Designing a minibinder against dihydrofolate reductase

The target is dihydrofolate reductase from Amedibacillus dolichus: MIAMIVAVDKNGLIGNKNRLPWHCPEDLKHFYRTIKNHELLMGKRTFDSIRLKDNVVHVVTHQTIKEQDNIRICTDLSAFLKQWQTSEKTLFVCGGASIYQQAFPFCSEAYVSVIDGEYQGDCYLPPMDFSLFQQKQKIPMNGFVLYHFKDRR

The starting binder is: NPPLDDTIMDLILLTQYKRTLRQLRRVQARGGSAAEEARLQRKVEMYRRYLRERAERRRAERERQQ

This is the structural model for those sequences.
């Protein structure tokens, strides 16, 4: 099963110069709690921006990465997503924009944090048709609103 | 079960479309590069396609529920 996890502002902004545009510790706590004990999928730029020692991390790249026990290289993203789509385990897709765009058709769940305020940045969530999902939860938090979606198909 | 009404992601999609359209209009007014204009035109067309497909899907869903 594949789930997407993302934080956006009201304009769909997700990043600025490979960093988050905002400072929202409560959303960061939500992120780490949600991914705990699950495997992750992300692009190289996102991987370079975060430290994750307790999760298996699949990095989408053709570049060489110093291998560690918890780090895997993914070079055929489409085949990888098809395999995980039918798995009993959960894979969390953590970005960036290109990885979200390619993975979205394979996702059966989405966790979307809408961060309070409006920010400046250079990376936006690609257009995605969330009408394929049902909104299951809307949870106001300190500094953001958490939305949980499940595939209606 | 929640109905097929507007969602926060639909509102964000509409905001992104409107922002992109404003960017295109500004580039056209300033005489920006042809490459930047073409990129923004493709992006506007992409948003219009997604919005049209979404509307068609919502109409079909309402018809099945009647």
């Amino acid at each position: 099963m594949i789930a997407m996890i993302v934080a956006v502002d009201k304009n769909g902004l997700i990043g600025n110069k490979n960093r988050l545009p905002w400072h929202c510790p409560e959303d960061l706590k939500h992120f780490y709690r949600t991914i705990k004990n699950h495997e992750l999928l992300m692009g190289k730029r996102t991987f370079d921006s975060i430290r994750l020692k307790d999760n298996v991390v699949h990095v989408v790249t053709h570049q060489t990465i110093k291998e560690q026990d918890n780090i895997r290289i993914c070079t055929d993203l489409s085949a990888f997503l098809k395999q995980w789509q039918t798995s009993e385990k959960t894979l969390f897709v953590c970005g960036g924009a290109s990885i979200y765009q390619q993975a979205f058709p394979f996702c059966s769940e989405a966790y979307v944090s809408v961060i309070d305020g409006e920010y400046q940045g250079d990376c936006y969530l690609p257009p995605m048709d969330f009408s394929l999902f049902q909104q299951k939860q809307k949870i106001p938090m300190n500094g953001f609103v958490l939305y949980h979606f499940k595939d209606r198909r | 079960n929640p109905p097929l009404d507007d969602t926060i992601m639909d509102l964000i999609l509409l905001t992104q479309y409107k922002r992109t359209l404003r960017q295109l209009r500004r580039v056209q007014a300033r005489g920006g590069s042809a490459a930047e204009e073409a990129r923004l035109q493709r992006k506007v067309e992409m948003y219009r396609r997604y919005l049209r497909e979404r509307a068609e899907r919502r109409r079909a869903e309402r018809e099945r529920q009647q």

All structures and changes in binding described here are computer predictions, not laboratory measurements.

What happens when the binder takes Met9Leu, Arg54Asn and Glu61Trp? The trio is predicted to be damaging against the starting design, our first parent, and yields no reliable pose. Met9, in the binder's first helix, had nestled against target Val112, Phe130 and Phe149, while Arg54 in the second helix lay against target Asp129. Branched leucine may fit that greasy patch less well, but no single mutation can be blamed.

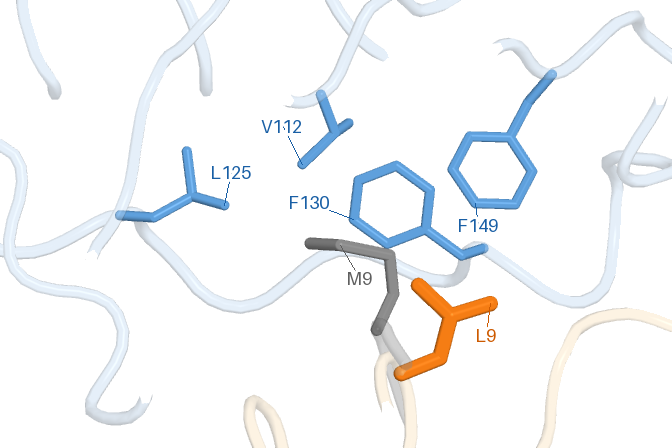
Met9Leu beside target Val112, Leu125, Phe130 and Phe149, with the old side chain gray, the new one orange and target residues blue. Each close-up shows one of several predicted models, with close polar atoms joined by dashes; the text goes by what most predictions agree on, which may be fewer bonds.

How do Tyr47Arg and Arg57Ser fare in the second helix? They too are predicted to be damaging, leaving the binder's placement uncertain. The pair removes a ring from target Pro127 and a salt bridge to target Asp129, and either loss could matter.

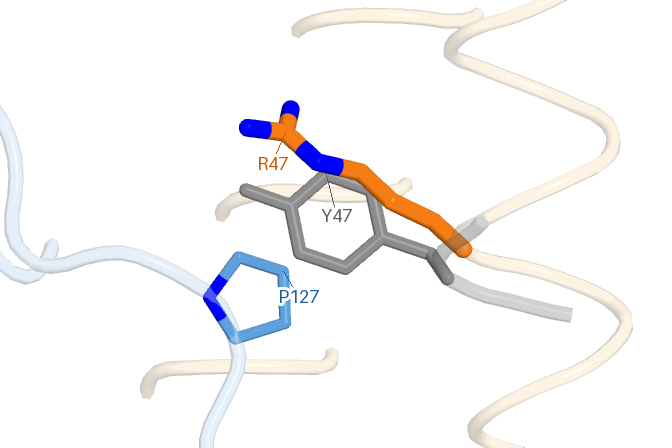
Tyr47Arg beside target Pro127.

What about Tyr47Phe with Tyr50Phe? This is predicted to be advantageous and becomes the parent. Both rings stay on target Pro127, and Phe50 keeps its contact with target Asp129 while adding Met128. Binder Arg58 also gains a salt bridge to Asp129. Aromatic faces stack well on proline, and these two apparently manage without their hydroxyls.

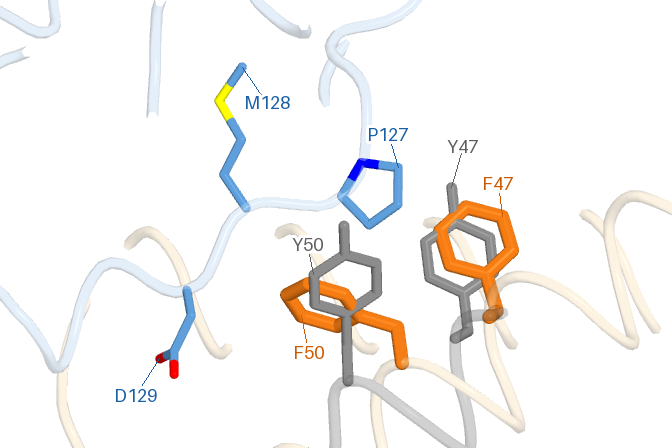
Tyr47Phe and Tyr50Phe beside target Pro127, Met128 and Asp129.

Can the new parent take Gln16Met, Arg19Gln and Phe50His? The prediction is severely damaging, with no dependable pose. In the first helix, Gln16 had hydrogen-bonded to the backbone of target Leu125, and Arg19 had paired with target Glu118. Methionine cannot replace that bond, glutamine has no charge, and histidine brings a more polar ring to target Pro127.

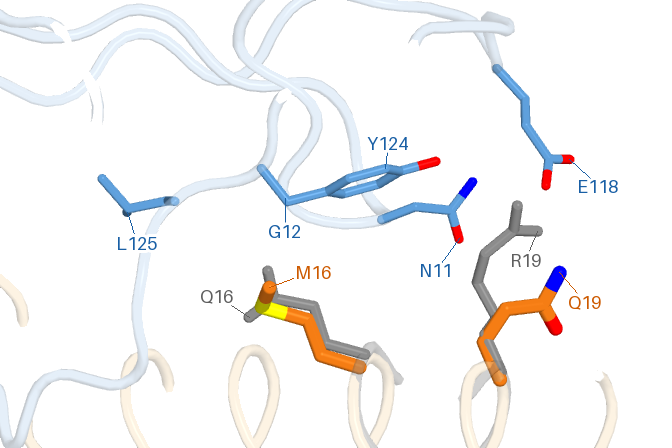
Gln16Met and Arg19Gln, laid onto the parent's pose, near target Asn11, Gly12, Glu118, Tyr124 and Leu125.

What follows from Ile8Val, Phe50Leu and Arg57Asn? Together they are predicted to be damaging. Val8 still touches target Tyr147, but Leu50 no longer reaches target Met128. Asn57 trades the salt bridge with target Asp129 for a hydrogen bond to target Ser131, and binder Glu53 ends up near Asp129, where the like charges may repel.

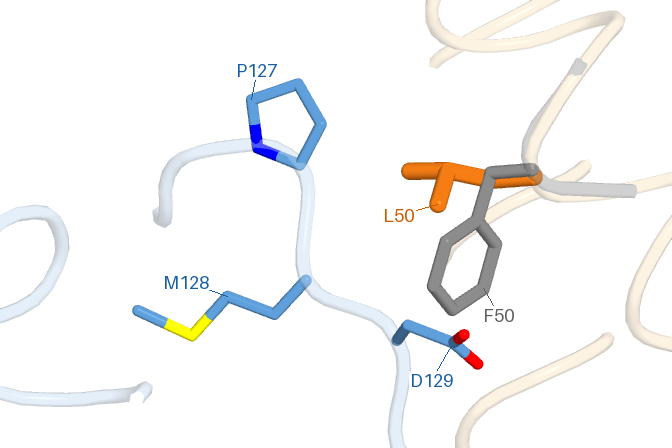
Phe50Leu beside target Pro127, Met128 and Asp129, with the old binder laid onto the new pose.

What does Gln16Leu do alone? It is predicted to be severely damaging, and no convincing complex forms. Gln16 had rested on target Gly12 while bonding to the backbone of target Leu125. Leucine has similar bulk but no amide, which suggests that this hydrogen bond anchors the first helix.

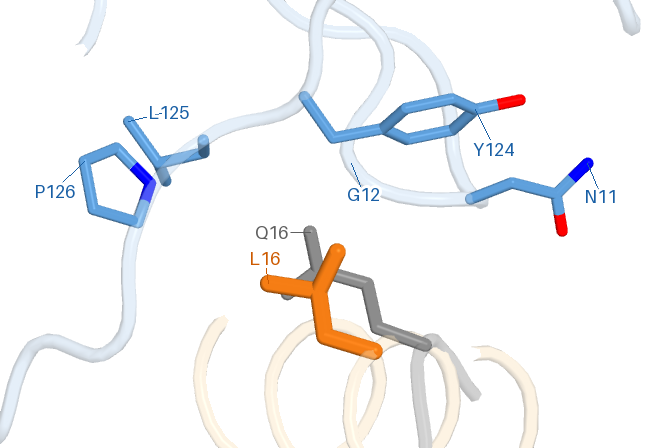
Gln16Leu near target Asn11, Gly12, Tyr124, Leu125 and Pro126.

How does the binder respond to Ile12Leu, Met46Glu and Phe47Ile? Again the predicted effect is severely damaging, without a trustworthy pose. Ile12 had leaned on target Lys10, and Met46 and Phe47 on target Pro127. Putting a charge beside the proline while removing a ring is a plausible cause, though the reshaped side chain at position 12 may contribute.

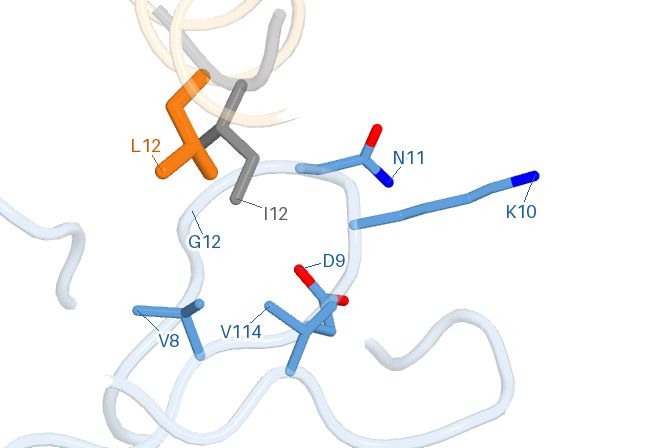
Ile12Leu near target Val8, Asp9, Lys10, Asn11, Gly12 and Val114.

And Thr15Phe, in the first helix? This mutation is predicted to be damaging. Threonine had touched target Asn11, whereas the ring settles on target Lys10, and binder Ile12 loses its contact there. Bulk beside this target loop may disturb the helix's fit, despite new contacts near the binder's N-terminus.

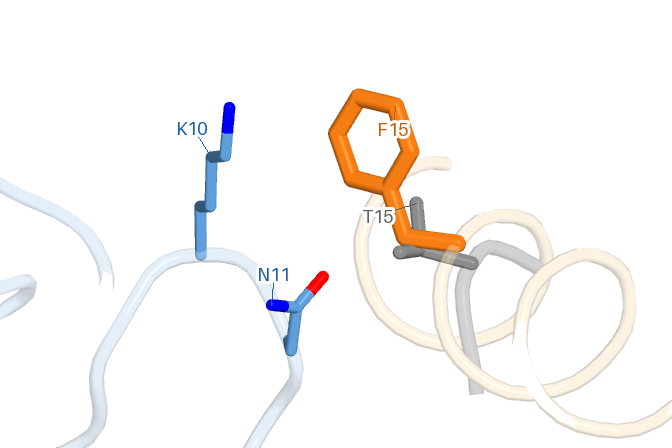
Thr15Phe beside target Lys10 and Asn11.

What if the mutations are Thr15Ala, Arg26Glu and Glu53Arg? The set is predicted to be advantageous and is carried forward. Ala15 only grazes target Lys10 and Asn11, and position 26 has no lasting target contact before or after. Arg53 forms a salt bridge with target Asp129 as binder Arg57 loses its own, and binder Ile8 gains target Val114. Swapping an acid for a base near Asp129 is an appealing explanation, but this trial does not isolate it.

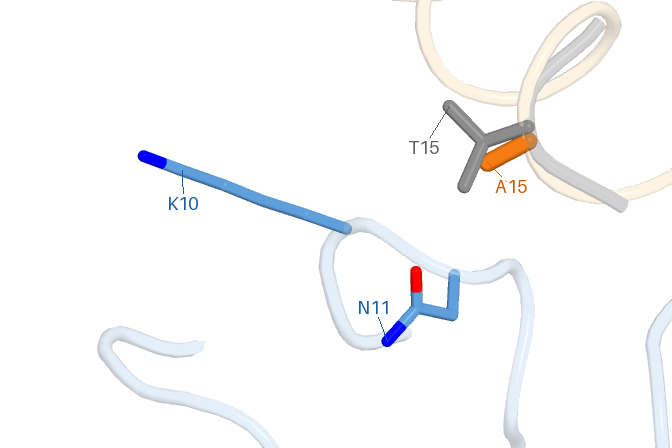
Thr15Ala beside target Lys10 and Asn11.

With that parent, what comes of Arg57Val? It is predicted to be advantageous and is kept. Arg57 had bonded to the backbone of target Ser131 but sat near the equally positive target Arg152. Valine still touches Ser131, and binder Glu61 now pairs with Arg152. Relief of repulsion probably helps. Earlier replacements of Arg57 came with other mutations, when it still bridged to target Asp129.

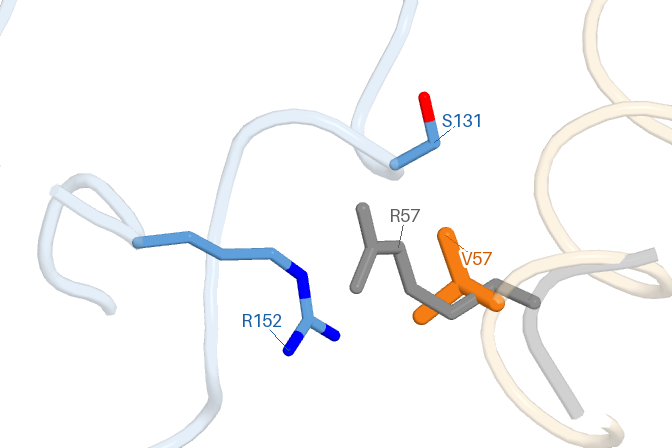
Arg57Val beside target Ser131 and Arg152.

What is the effect of Arg19Gln by itself? Severely damaging, according to the prediction. In this parent, Arg19 lies against target Tyr124 and hydrogen-bonds to it, whereas glutamine merely brushes Tyr124 and Asn11. The site seems to need arginine's reach and flat, charged tip.

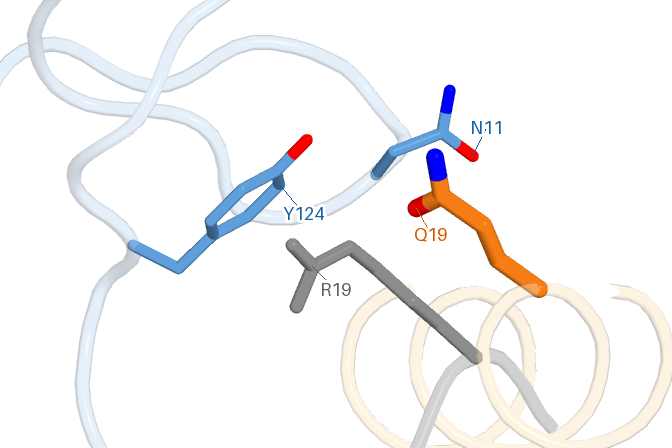
Arg19Gln beside target Asn11 and Tyr124.

And Ile8Val by itself? This is predicted to be tolerated, with no clear gain, so the parent stays. Valine, one carbon shorter, keeps target Tyr147 but lets go of target Val114, a contact that appears dispensable.

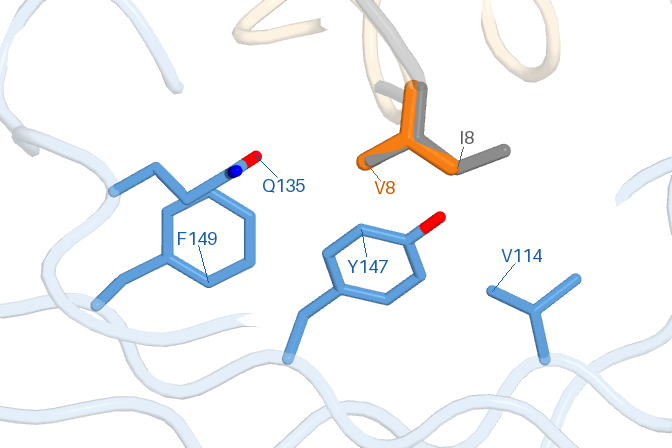
Ile8Val near target Val114, Gln135, Tyr147 and Phe149.

Where do Arg53Ser and Arg54Glu lead? Their predicted effect is damaging. Arg53 had bridged to target Asp129, and Arg54 had lain on target Phe130 and Ser131. Neither replacement holds a steady contact, and binder Val57 and Glu61 lose their partners too, suggesting that the arginines help hold this end of the helix down.

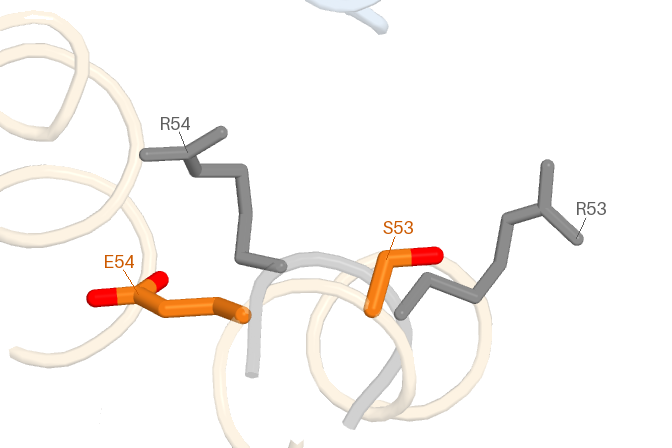
Arg53Ser and Arg54Glu, with the old binder laid onto the new pose and no target residue close enough to draw.

What about Leu13Gln with Phe50Tyr? The pair is predicted to be advantageous and becomes the parent. Leu13, in the first helix, had hardly reached target Met128, but glutamine hydrogen-bonds to its backbone. The restored Tyr50 covers target Pro127, Met128 and Asp129 as phenylalanine did. The new bond is the likelier source of the gain, although neither mutation is tested alone.

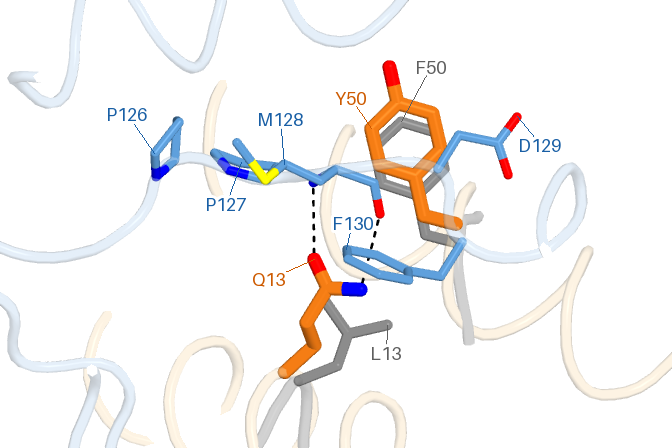
Leu13Gln and Phe50Tyr near target Pro126, Pro127, Met128, Asp129 and Phe130.

How do Gln13Glu, Arg19Lys and Arg53Tyr turn out? They are predicted to be severely damaging, and the pose becomes unreliable. Glutamate lacks the amide hydrogens that could bond to target Met128, lysine lacks arginine's flat tip for target Tyr124, and tyrosine cannot form a salt bridge with target Asp129. Any of these could contribute.

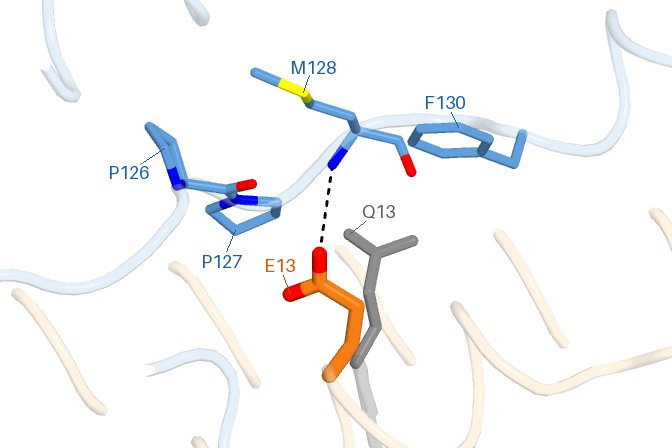
Gln13Glu near target Pro126, Pro127, Met128 and Phe130.

What of Met46Ala, Tyr50His and Arg53Tyr? This combination is also predicted to be severely damaging. Ala46 still touches target Pro127, but His50 leaves it and bonds to the backbone of target Met128. Tyr53 rests on target Asp129 with no salt bridge, and binder Arg54 and Val57 lose contacts. The new hydrogen bond apparently cannot repay these losses.

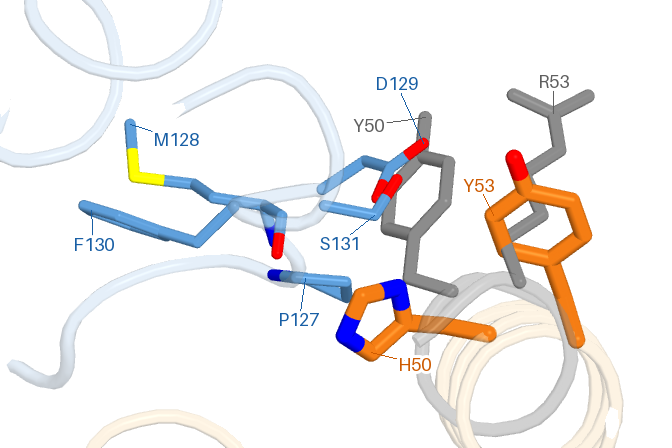
Tyr50His and Arg53Tyr near target Pro127, Met128, Asp129, Phe130 and Ser131.

What do Glu61Asp and Gln65Ala do near the binder's C-terminus? They are predicted to be tolerated, leaving the parent in place. The shorter acid still pairs with target Arg152, and position 65 stays clear of the target either way.

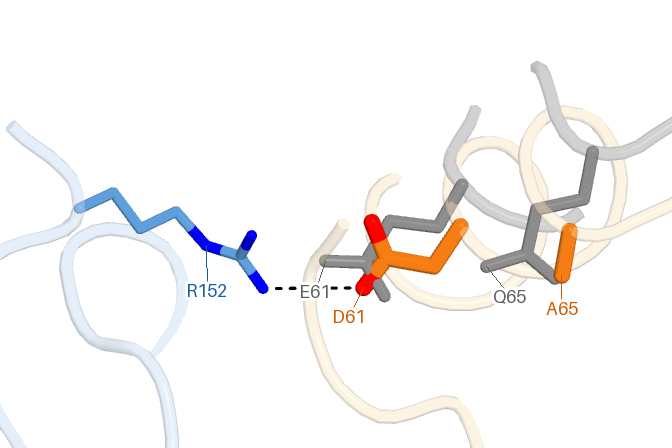
Glu61Asp and Gln65Ala, shown with target Arg152.

The best design carries Leu13Gln, Thr15Ala, Arg26Glu, Tyr47Phe, Glu53Arg and Arg57Val. It is predicted to bind far better than the start, with a confidently modelled interface.

Its sequence is: NPPLDDTIMDLIQLAQYKRTLRQLREVQARGGSAAEEARLQRKVEMFRRYLRRRAEVRRAERERQQ

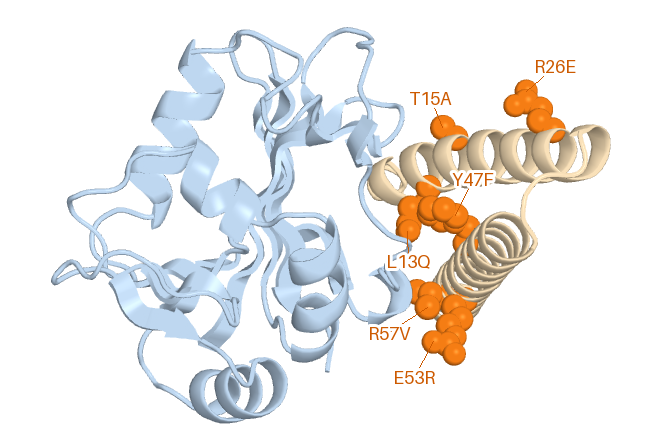
The final complex, with the target pale blue, the binder pale orange and side chains that differ from the start as orange spheres.

On the binder's first helix, the predictions most clearly favor Gln16 for the backbone of target Leu125 and Arg19 for target Tyr124. With less direct evidence, they favor Gln13 for the backbone of target Met128, Met9 on target Val112, Phe130 and Phe149, and Ile12 on target Lys10. Position 8 accepts isoleucine or valine against target Tyr147, and position 15 seems best kept small.

On the second helix, they favor Met46, Phe47 and a phenylalanine or tyrosine at 50 around target Pro127, with Arg53 pairing with target Asp129 and Arg54 lying on target Phe130 and Ser131. Once Arg53 is present, they favor a compact, neutral Val57, and either acid at 61 serves target Arg152. They argue against a greasy residue at 16, a shorter one at 19 and bulk at 15, and more tentatively against charges beside target Pro127, acids near target Asp129 and extra positive charge near target Arg152.